# An antibody Fv against a glutamate-bearing loop of a DUF1871 protein

A glutamate in a surface loop marks this site on the DUF1871 domain-containing protein from Domibacillus, with aromatic rings to one side and prolines to the other. The structures described here are modelled, so every effect on binding is a prediction.

Target: MNETAQLNFALADVLQAFDPYKAGEGFYETEMADAIFAVHQQEDAVQLAAEIRRIYEHSFDEPMPGGNPIKLAETLLVIKNNSSCSL

Starting Fv: VH: QVQLVQSGAEVKKPGASVKVSCKASGYTFTDFTIHWVRQAPGQGLEWMGYIMPDSGETKYNEKFKGKATMTSDTSASTAYMELSSLRSDDTAVYYCARRDASFYNFLGYWGQGTTVTVSS VL: DIVMTQSPSTLSASVGDRVTITCKASQSVDDHFAWYQQKPGKAPKLLISDATTLQSGVPSRFSGSGSGTEFTLTISSLQPDDFATYFCQQHTNGTSTFGQGTKLEIK

In silico complex, binder last:
């Protein structure tokens, strides 16, 4: 398994616990994939949190409970930044 | 059990206002939007909009902008809808409703409805 | 705005009949689509969500099909409890639209 695949699995593990709409585990497969892509495109936690909110709100067409997921975004970026030490 | 209990029927004169309440129980009020839907006598359902109690964020059907004002009181687990400048064609049953948790945006839980009658 | 058009507006049928109600959207709503049943003096009841998913407690004689712009509700063998008004709904782009309703009456 290459380094990118290992990183994406680690990101998915964190994202799998994120259930802002109380819809249940496994409900957000598409949103998780899009959020992982966003982690690779973003360096700033505030911008990443806003993009994650946009992704999930697009699916639900309703405001995300809890607002912008800043803590989640910070966690995801720490995971990405730790993986970059290998390059 | 999720339950939405609405305030009682109202009879109003044209030009007055009315505030309908929707008290929620059986779930965490700030976790879900509250939608408002009206039904004029013998007519279909019209979506009026929603409020997200956590943030106070609202979305209105353009038809009801300026007519309806949606608010909530999180300490009372209660959503409100105020109708202003009432006219006879505002006579309808007004429902509050909440999304079913296992589905994106469809209304699985409904209040019993509040009849508002506007007559001179 | 997305317009939801139901047909027919009124349907007369007998117990045991197979009935089909159609809803057309003016543009694609993918599977962001639901069916509701409403009896006089009562709030609507969600029957089918995501175009095809039957709600808990709804009899298996109800089924939904379609995606995009055309959707159908089918009752395979009509029962006395099924005489009601049926509404379709879409919710996309943060807004919701109901169809005008189909009244299912006893023949």
């Amino acid at each position: 398994m290459n380094e990118t695949a290992q990183l994406n699995f680690a990101l998915a593990d964190v994202l799998q616990a994120f259930d802002p709409y109380k819809a249940g585990e496994g409900f957000y497969e598409t949103e998780m994939a899009d959020a992982i892509f966003a982690v690779h495109q973003q360096e700033d936690a505030v911008q990443l949190a806003a993009e994650i909110r946009r992704i999930y709100e697009h699916s639900f067409d309703e405001p995300m409970p809890g607002g912008n997921p800043i803590k989640l975004a910070e966690t995801l970026l720490v995971i990405k930044n730790n993986s970059s030490c290998s390059l | 059990q999720v339950q939405l209990v609405q305030s009682g029927a109202e009879v109003k004169k044209p030009g007055a206002s009315v505030k309908v309440s929707c008290k929620a129980s059986g779930y965490t009020f700030t976790d879900f939007t509250i939608h408002w839907v009206r039904q004029a006598p013998g007519q279909g359902l019209e979506w009026m909009g929603y409020i997200m109690p956590d943030s106070g964020e609202t979305k209105y059907n353009e038809k009801f902008k300026g007519k309806a004002t949606m608010t909530s009181d999180t300490s009372a687990s209660t959503a409100y809808m105020e109708l202003s400048s009432l006219r006879s064609d505002d006579t309808a049953v007004y429902y509050c409703a909440r999304r079913d948790a296992s589905f994106y945006n469809f209304l699985g839980y409904w209040g019993q409805g509040t009849t508002v009658t506007v007559s001179s | 705005d997305i317009v939801m058009t139901q047909s027919p507006s009124t349907l007369s049928a007998s117990v045991g009949d197979r009935v089909t109600i159609t809803c057309k959207a003016s543009q694609s709503v993918d599977d962001h689509f639901a069916w509701y049943q409403q009896k006089p003096g009562k709030a609507p009841k969600l029957l089918i969500s995501d175009a095809t998913t039957l709600q808990s407690g709804v009899p298996s004689r109800f089924s939904g099909s379609g995606s995009g712009t055309e959707f159908t509700l089918t009752i395979s063998s009509l029962q006395p409890d099924d005489f009601a008004t049926y509404f379709c709904q879409q919710h996309t782009n943060g807004t919701s639209t109901f169809g005008q309703g189909t009244k299912l009456e006893i023949k």

Antibody residues are labelled HC (heavy chain) or LC (light chain), and numbering is sequential along each chain. The glutamate, target E62, initially forms a salt bridge with HC R99 and hydrogen bonds with HC T33 and HC H35. Each variant is made from the best design so far and compared with it.

## The acidic pair, target D61 and E62

LC T92K leaves predicted binding essentially unchanged. Threonine and lysine at this CDR-L3 position both only graze target D61, so the added positive charge finds no salt bridge. Threonine is kept.

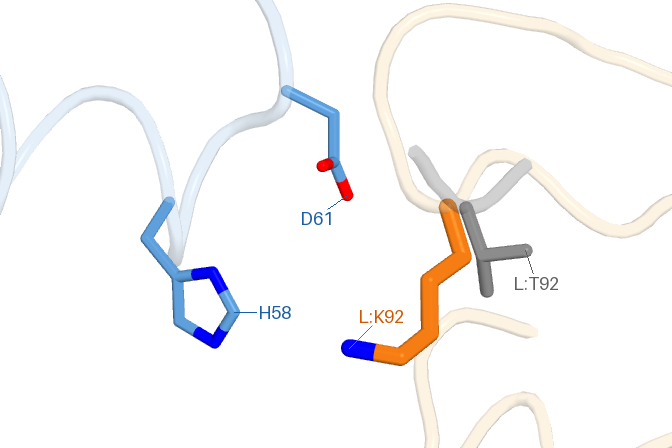
LC T92K beside target H58 and D61, with the old side chain in gray, the new one in orange and target residues in blue. Only one of the repeated predictions is pictured each time, with dashes for its possible hydrogen bonds; the text counts only contacts that most of the models share.

With HC T33R, predicted affinity falls sharply. The CDR-H1 threonine lies against target E62 and hydrogen-bonds to it, whereas the arginine variant cannot be placed reliably on the target. Arginine complements the glutamate's charge but is probably too long for the space.

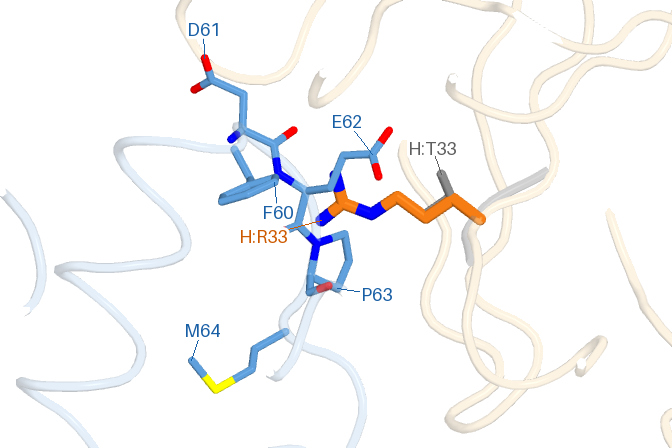
HC T33R laid onto the earlier design's pose, with target F60, D61, E62, P63 and M64.

HC R99H greatly reduces predicted binding. Besides pairing with target E62, this CDR-H3 arginine hydrogen-bonds to the backbone of target Y21 and rests against target Y21 and F60. Histidine is shorter and mostly neutral, which may explain why no dependable binding mode emerges. The starting design remains the best so far.

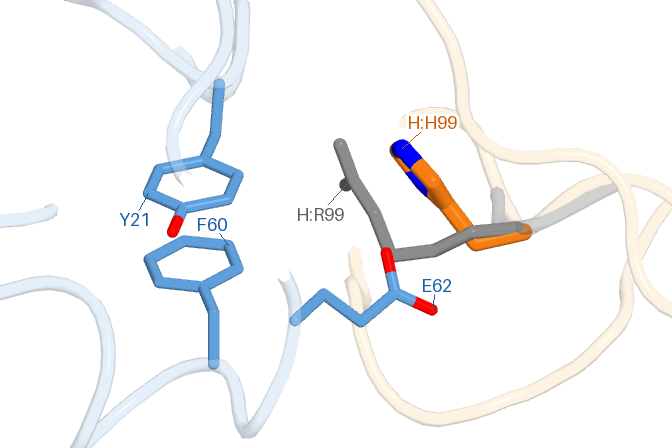
HC R99H superimposed on the earlier design's pose, with target Y21, F60 and E62.

## The rim along target F27, S59 and D61

HC F103S improves the modelled interface and is carried forward. The CDR-H3 phenylalanine has no consistent contact with the target, while serine brushes target F27 and F60. Such faint contacts hardly explain the gain; removing an unused bulky ring may let the loop settle more comfortably.

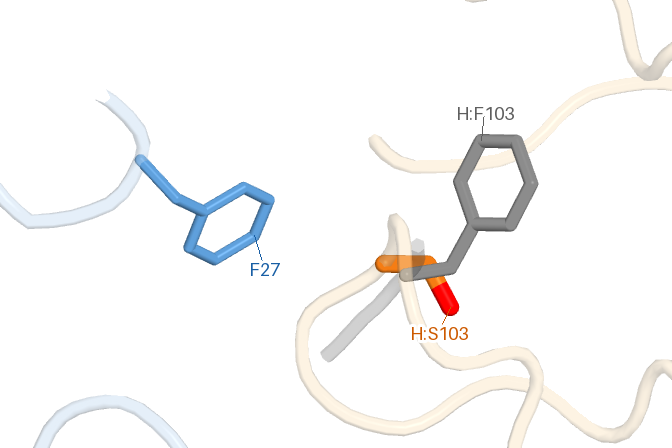
HC F103S near target F27.

Predicted binding is reduced by LC H32T, and histidine stays. In CDR-L1 it lightly touches target S59 and D61, but the smaller threonine keeps neither contact. HC N105 also loses a hydrogen bond to the target F60 backbone, and HC Y50 its packing against target E62, suggesting that reach here helps seat the heavy chain too.

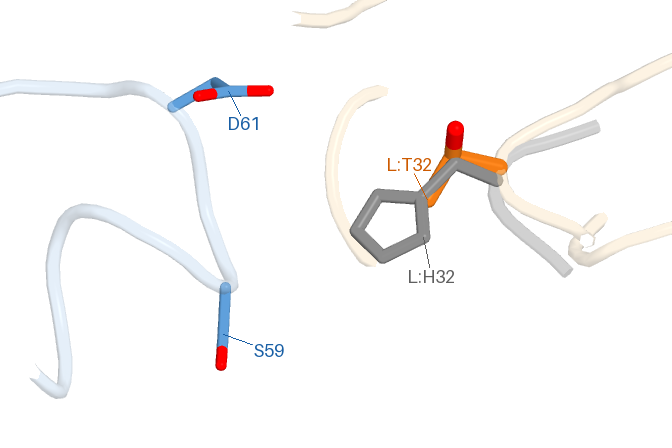
LC H32T with target S59 and D61.

LC N93V holds predicted affinity about level and is not adopted. In this comparison, both residues merely skim target D61 from CDR-L3. Nearby, LC H91 trades a hydrogen bond to that aspartate's backbone for one to its side chain. The asparagine's amide appears dispensable.

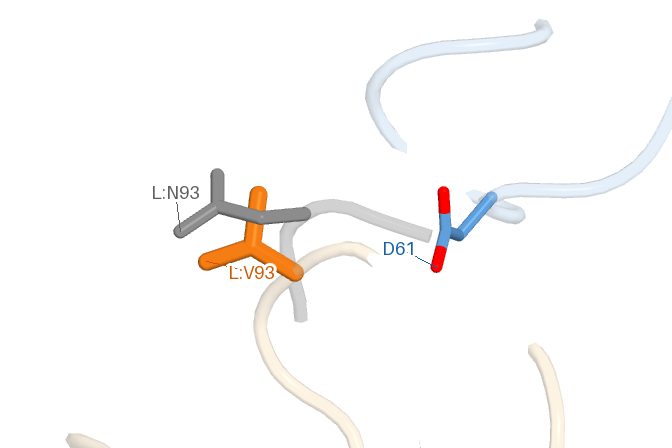
LC N93V next to target D61.

## The patch around target Y21, K22 and F60

The modelled interface deteriorates with HC R99K. Lysine keeps the charge yet only grazes target Y21 and E62, without arginine's salt bridge, backbone hydrogen bond or aromatic packing. The LC G94 backbone also loses its hydrogen bond to target D61. Arginine's flat guanidinium group, with its several donors, seems to matter beyond its charge.

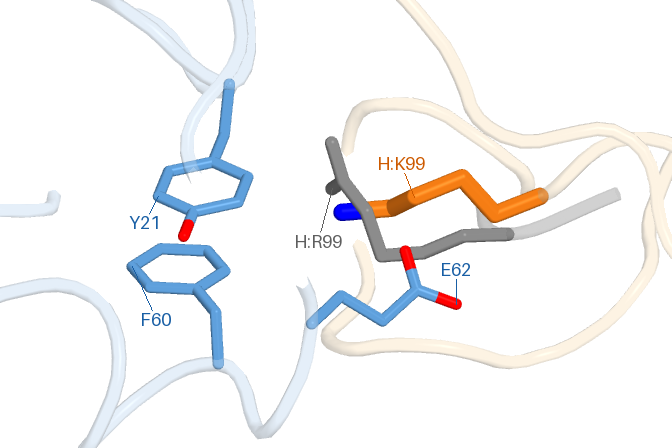
HC R99K among target Y21, F60 and E62.

HC Y104S lowers predicted affinity. The CDR-H3 tyrosine spreads across target F27, S59 and F60, whereas serine scarcely reaches the last of these. HC R99 packing on target F60, HC Y50 packing on target E62 and the LC H91 hydrogen bond to the target D61 backbone disappear too. The ring probably both covers the aromatic patch and braces its neighbours.

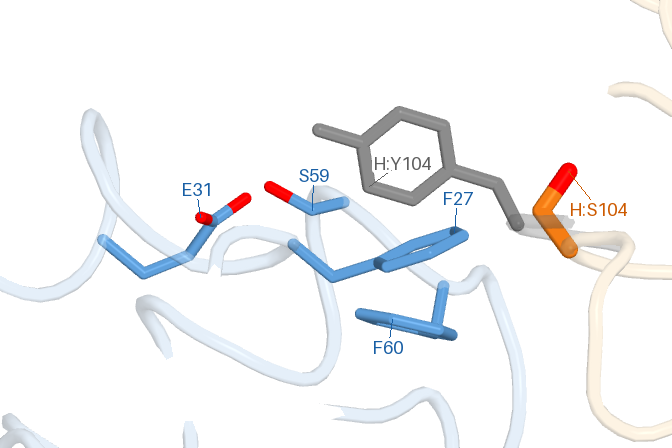
HC Y104S facing target F27, E31, S59 and F60.

For HC A101L, predicted binding is reduced. Either residue at this CDR-H3 position makes only glancing contact with target K22 and A23, so leucine's bulk adds no packing. Meanwhile HC R99 loses its salt bridge to target E62, perhaps because the larger side chain shifts the loop.

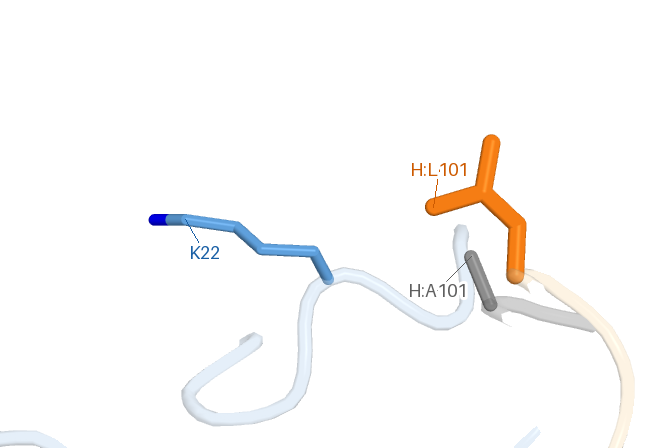
HC A101L beside target K22.

Predicted affinity falls steeply with HC D31H. The CDR-H1 aspartate sits against target K22, and the histidine variant yields no trustworthy model of the complex. Although no salt bridge is modelled, a small acidic residue plausibly suits the lysine better than an imidazole ring does.

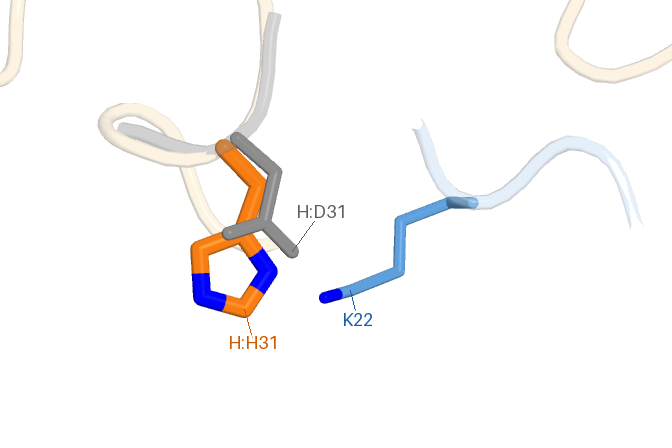
HC D31H overlaid on the earlier design's pose, near target K22.

HC R99M causes a large drop in predicted binding. Methionine is long enough, in principle, to lie along target Y21 and F60, but it can supply neither the salt bridge nor the backbone hydrogen bond. The variant's placement is uncertain, consistent with packing alone being insufficient. The best design so far still carries only HC F103S.

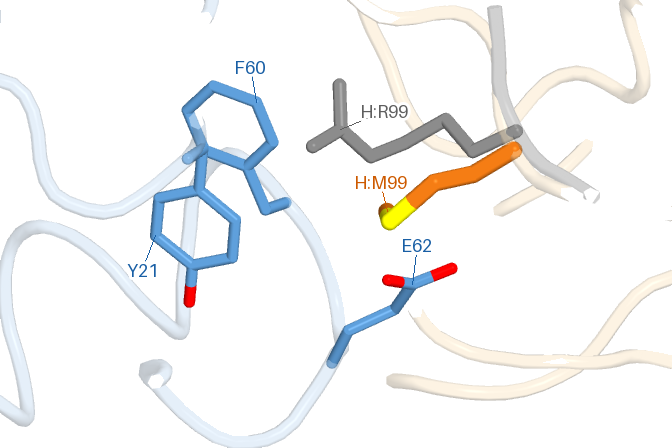
HC R99M laid onto the earlier design's pose, with target Y21, F60 and E62.

## The loop from target E62 to G67

With HC M52I, the modelled interface deteriorates. The flexible CDR-H2 methionine spans target P63 and P65, while branched isoleucine reaches only the first. Hydrogen bonds from HC H35 to target E62 and from HC D54 to the target G66 backbone are lost, as is the HC E57 salt bridge with target R53. New HC Y104 packing against target E31 and an LC H32 hydrogen bond to target D61 apparently fail to compensate, and methionine stays.

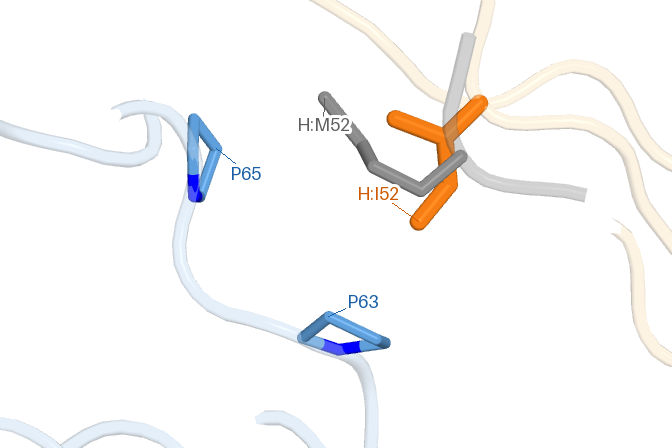
HC M52I alongside target P63 and P65.

Predicted binding is much reduced by HC D54I. The CDR-H2 aspartate hydrogen-bonds to the backbone of target G66, which a hydrocarbon side chain cannot do. The variant has no well-defined bound position, suggesting that this polar contact helps secure the end of the loop. Aspartate is retained.

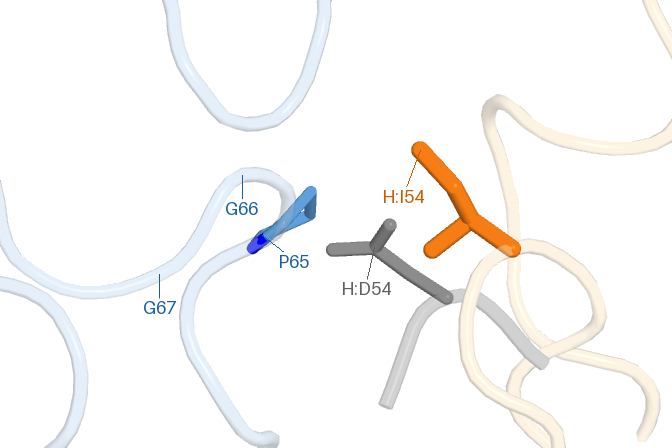
HC D54I superimposed on the earlier design's pose, with target P65, G66 and G67.

Predicted affinity rises with HC T33V, making HC T33V + HC F103S the best design so far. Valine keeps threonine's packing against target E62 but gives up the hydrogen bond, and HC Y50 also stops packing against that glutamate. The contacts alone do not explain the gain. Given the earlier result with arginine, a compact branched shape seems to matter more than a hydroxyl, perhaps because HC H35 and HC R99 already serve the carboxylate.

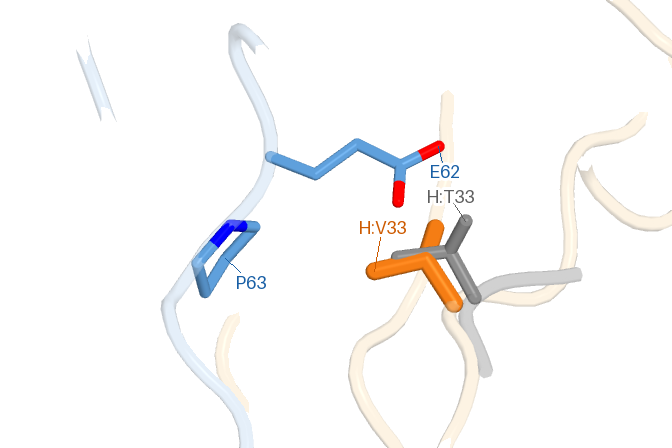
HC T33V beside target E62 and P63.

HC Y50I makes the modelled interface deteriorate severely. Both residues rest against target P63 from CDR-H2, but the LC N93 backbone loses its hydrogen bond to target D61. That is a small visible change for so large an effect. The broad tyrosine ring may support the neighbouring light-chain loop in a way isoleucine cannot.

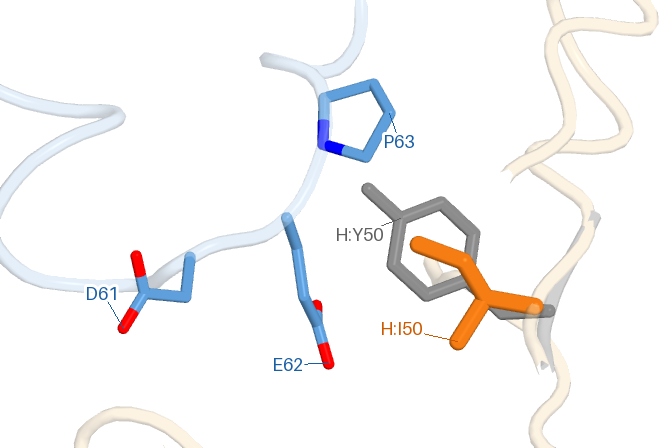
HC Y50I with target D61, E62 and P63.

With HC R99I, predicted affinity falls far below that of the best design so far. No reliable complex is obtained, and short, nonpolar isoleucine has no means of linking target E62 to the target Y21 backbone. Lysine is the only tested replacement that keeps a credible pose, suggesting that positive charge helps locate the Fv while arginine's shape completes the fit. Arginine stays.

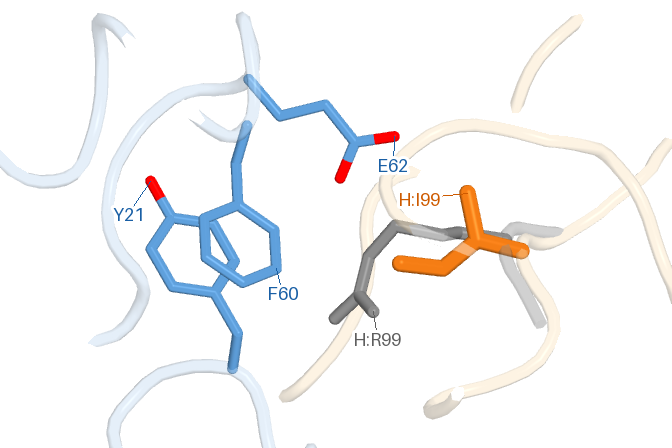
HC R99I overlaid on the earlier design's pose, with target Y21, F60 and E62.

## The edges at target S59 and A23

LC H32R improves predicted binding and joins the best design so far. Where histidine only brushes target S59, arginine hydrogen-bonds to the backbone of this helical residue. A long donor probably closes a gap that shorter side chains leave open, which also fits the loss seen with threonine.

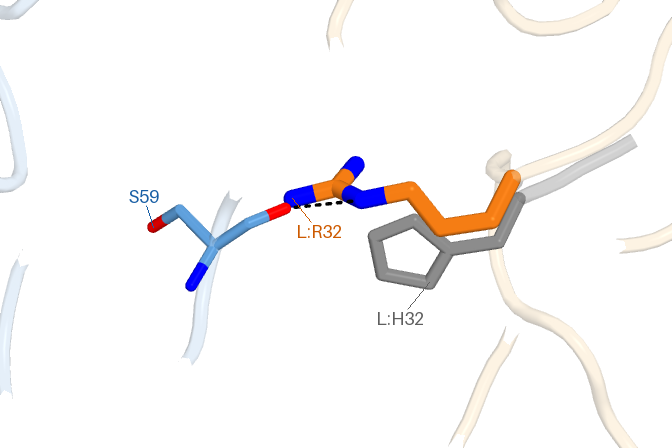
LC H32R next to target S59.

The modelled interface deteriorates with HC S102P, so serine is kept. Both residues lightly touch target A23 and F27, leaving the result unexplained by contacts. Proline restricts the backbone and removes its amide hydrogen, either of which could disturb CDR-H3.

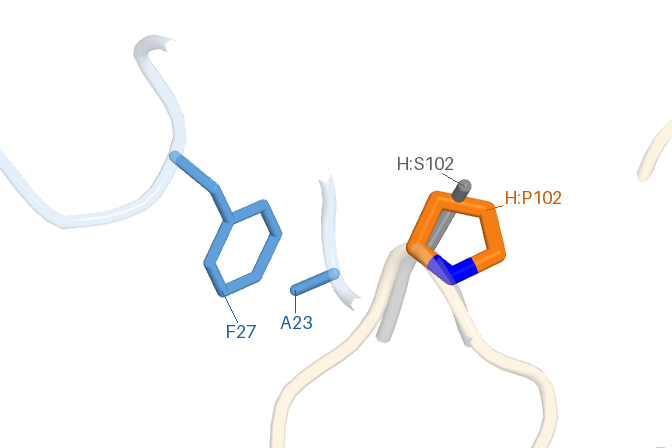
HC S102P near target A23 and F27.

## The interface as a whole

The best design overall is HC T33V + HC F103S + LC H32R. Its predicted binding is greatly improved over the start, although confidence in the modelled interface is only moderate.

Final Fv: VH: QVQLVQSGAEVKKPGASVKVSCKASGYTFTDFVIHWVRQAPGQGLEWMGYIMPDSGETKYNEKFKGKATMTSDTSASTAYMELSSLRSDDTAVYYCARRDASSYNFLGYWGQGTTVTVSS VL: DIVMTQSPSTLSASVGDRVTITCKASQSVDDRFAWYQQKPGKAPKLLISDATTLQSGVPSRFSGSGSGTEFTLTISSLQPDDFATYFCQQHTNGTSTFGQGTKLEIK

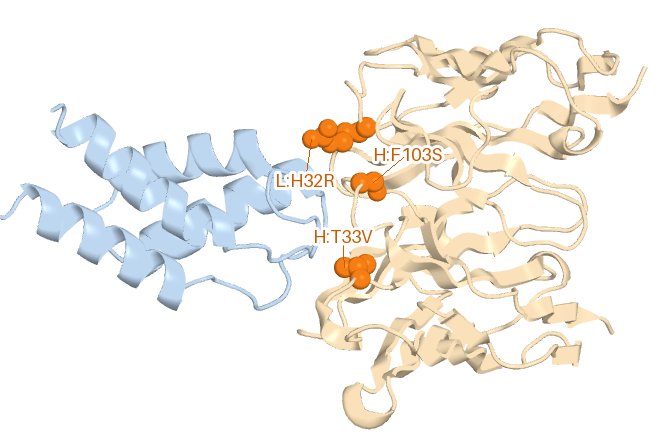
The final complex, with the target in pale blue, the Fv in pale orange and the side chains that differ from the start as orange spheres.

The predictions favor a binder organized around target E62. Arginine at HC 99 links that glutamate to the aromatic patch, with HC H35 as a further hydrogen-bond partner and compact valine at HC 33 alongside. On the flanks, they favor tyrosine at HC 104 over target F27 and F60, and tyrosine at HC 50 with methionine at HC 52 along the target prolines. At the edges, aspartate suits HC 31 beside target K22 and HC 54 at the target G66 backbone, while arginine at LC 32 reaches the target S59 backbone.

LC 92 and LC 93 tolerate the mutations tried. The models disfavor extra bulk at HC 33, HC 101 and HC 103, proline at HC 102, and every tested replacement of HC R99. Complementary charge appears to help predicted binding only where the side chain also has the length and shape to fit.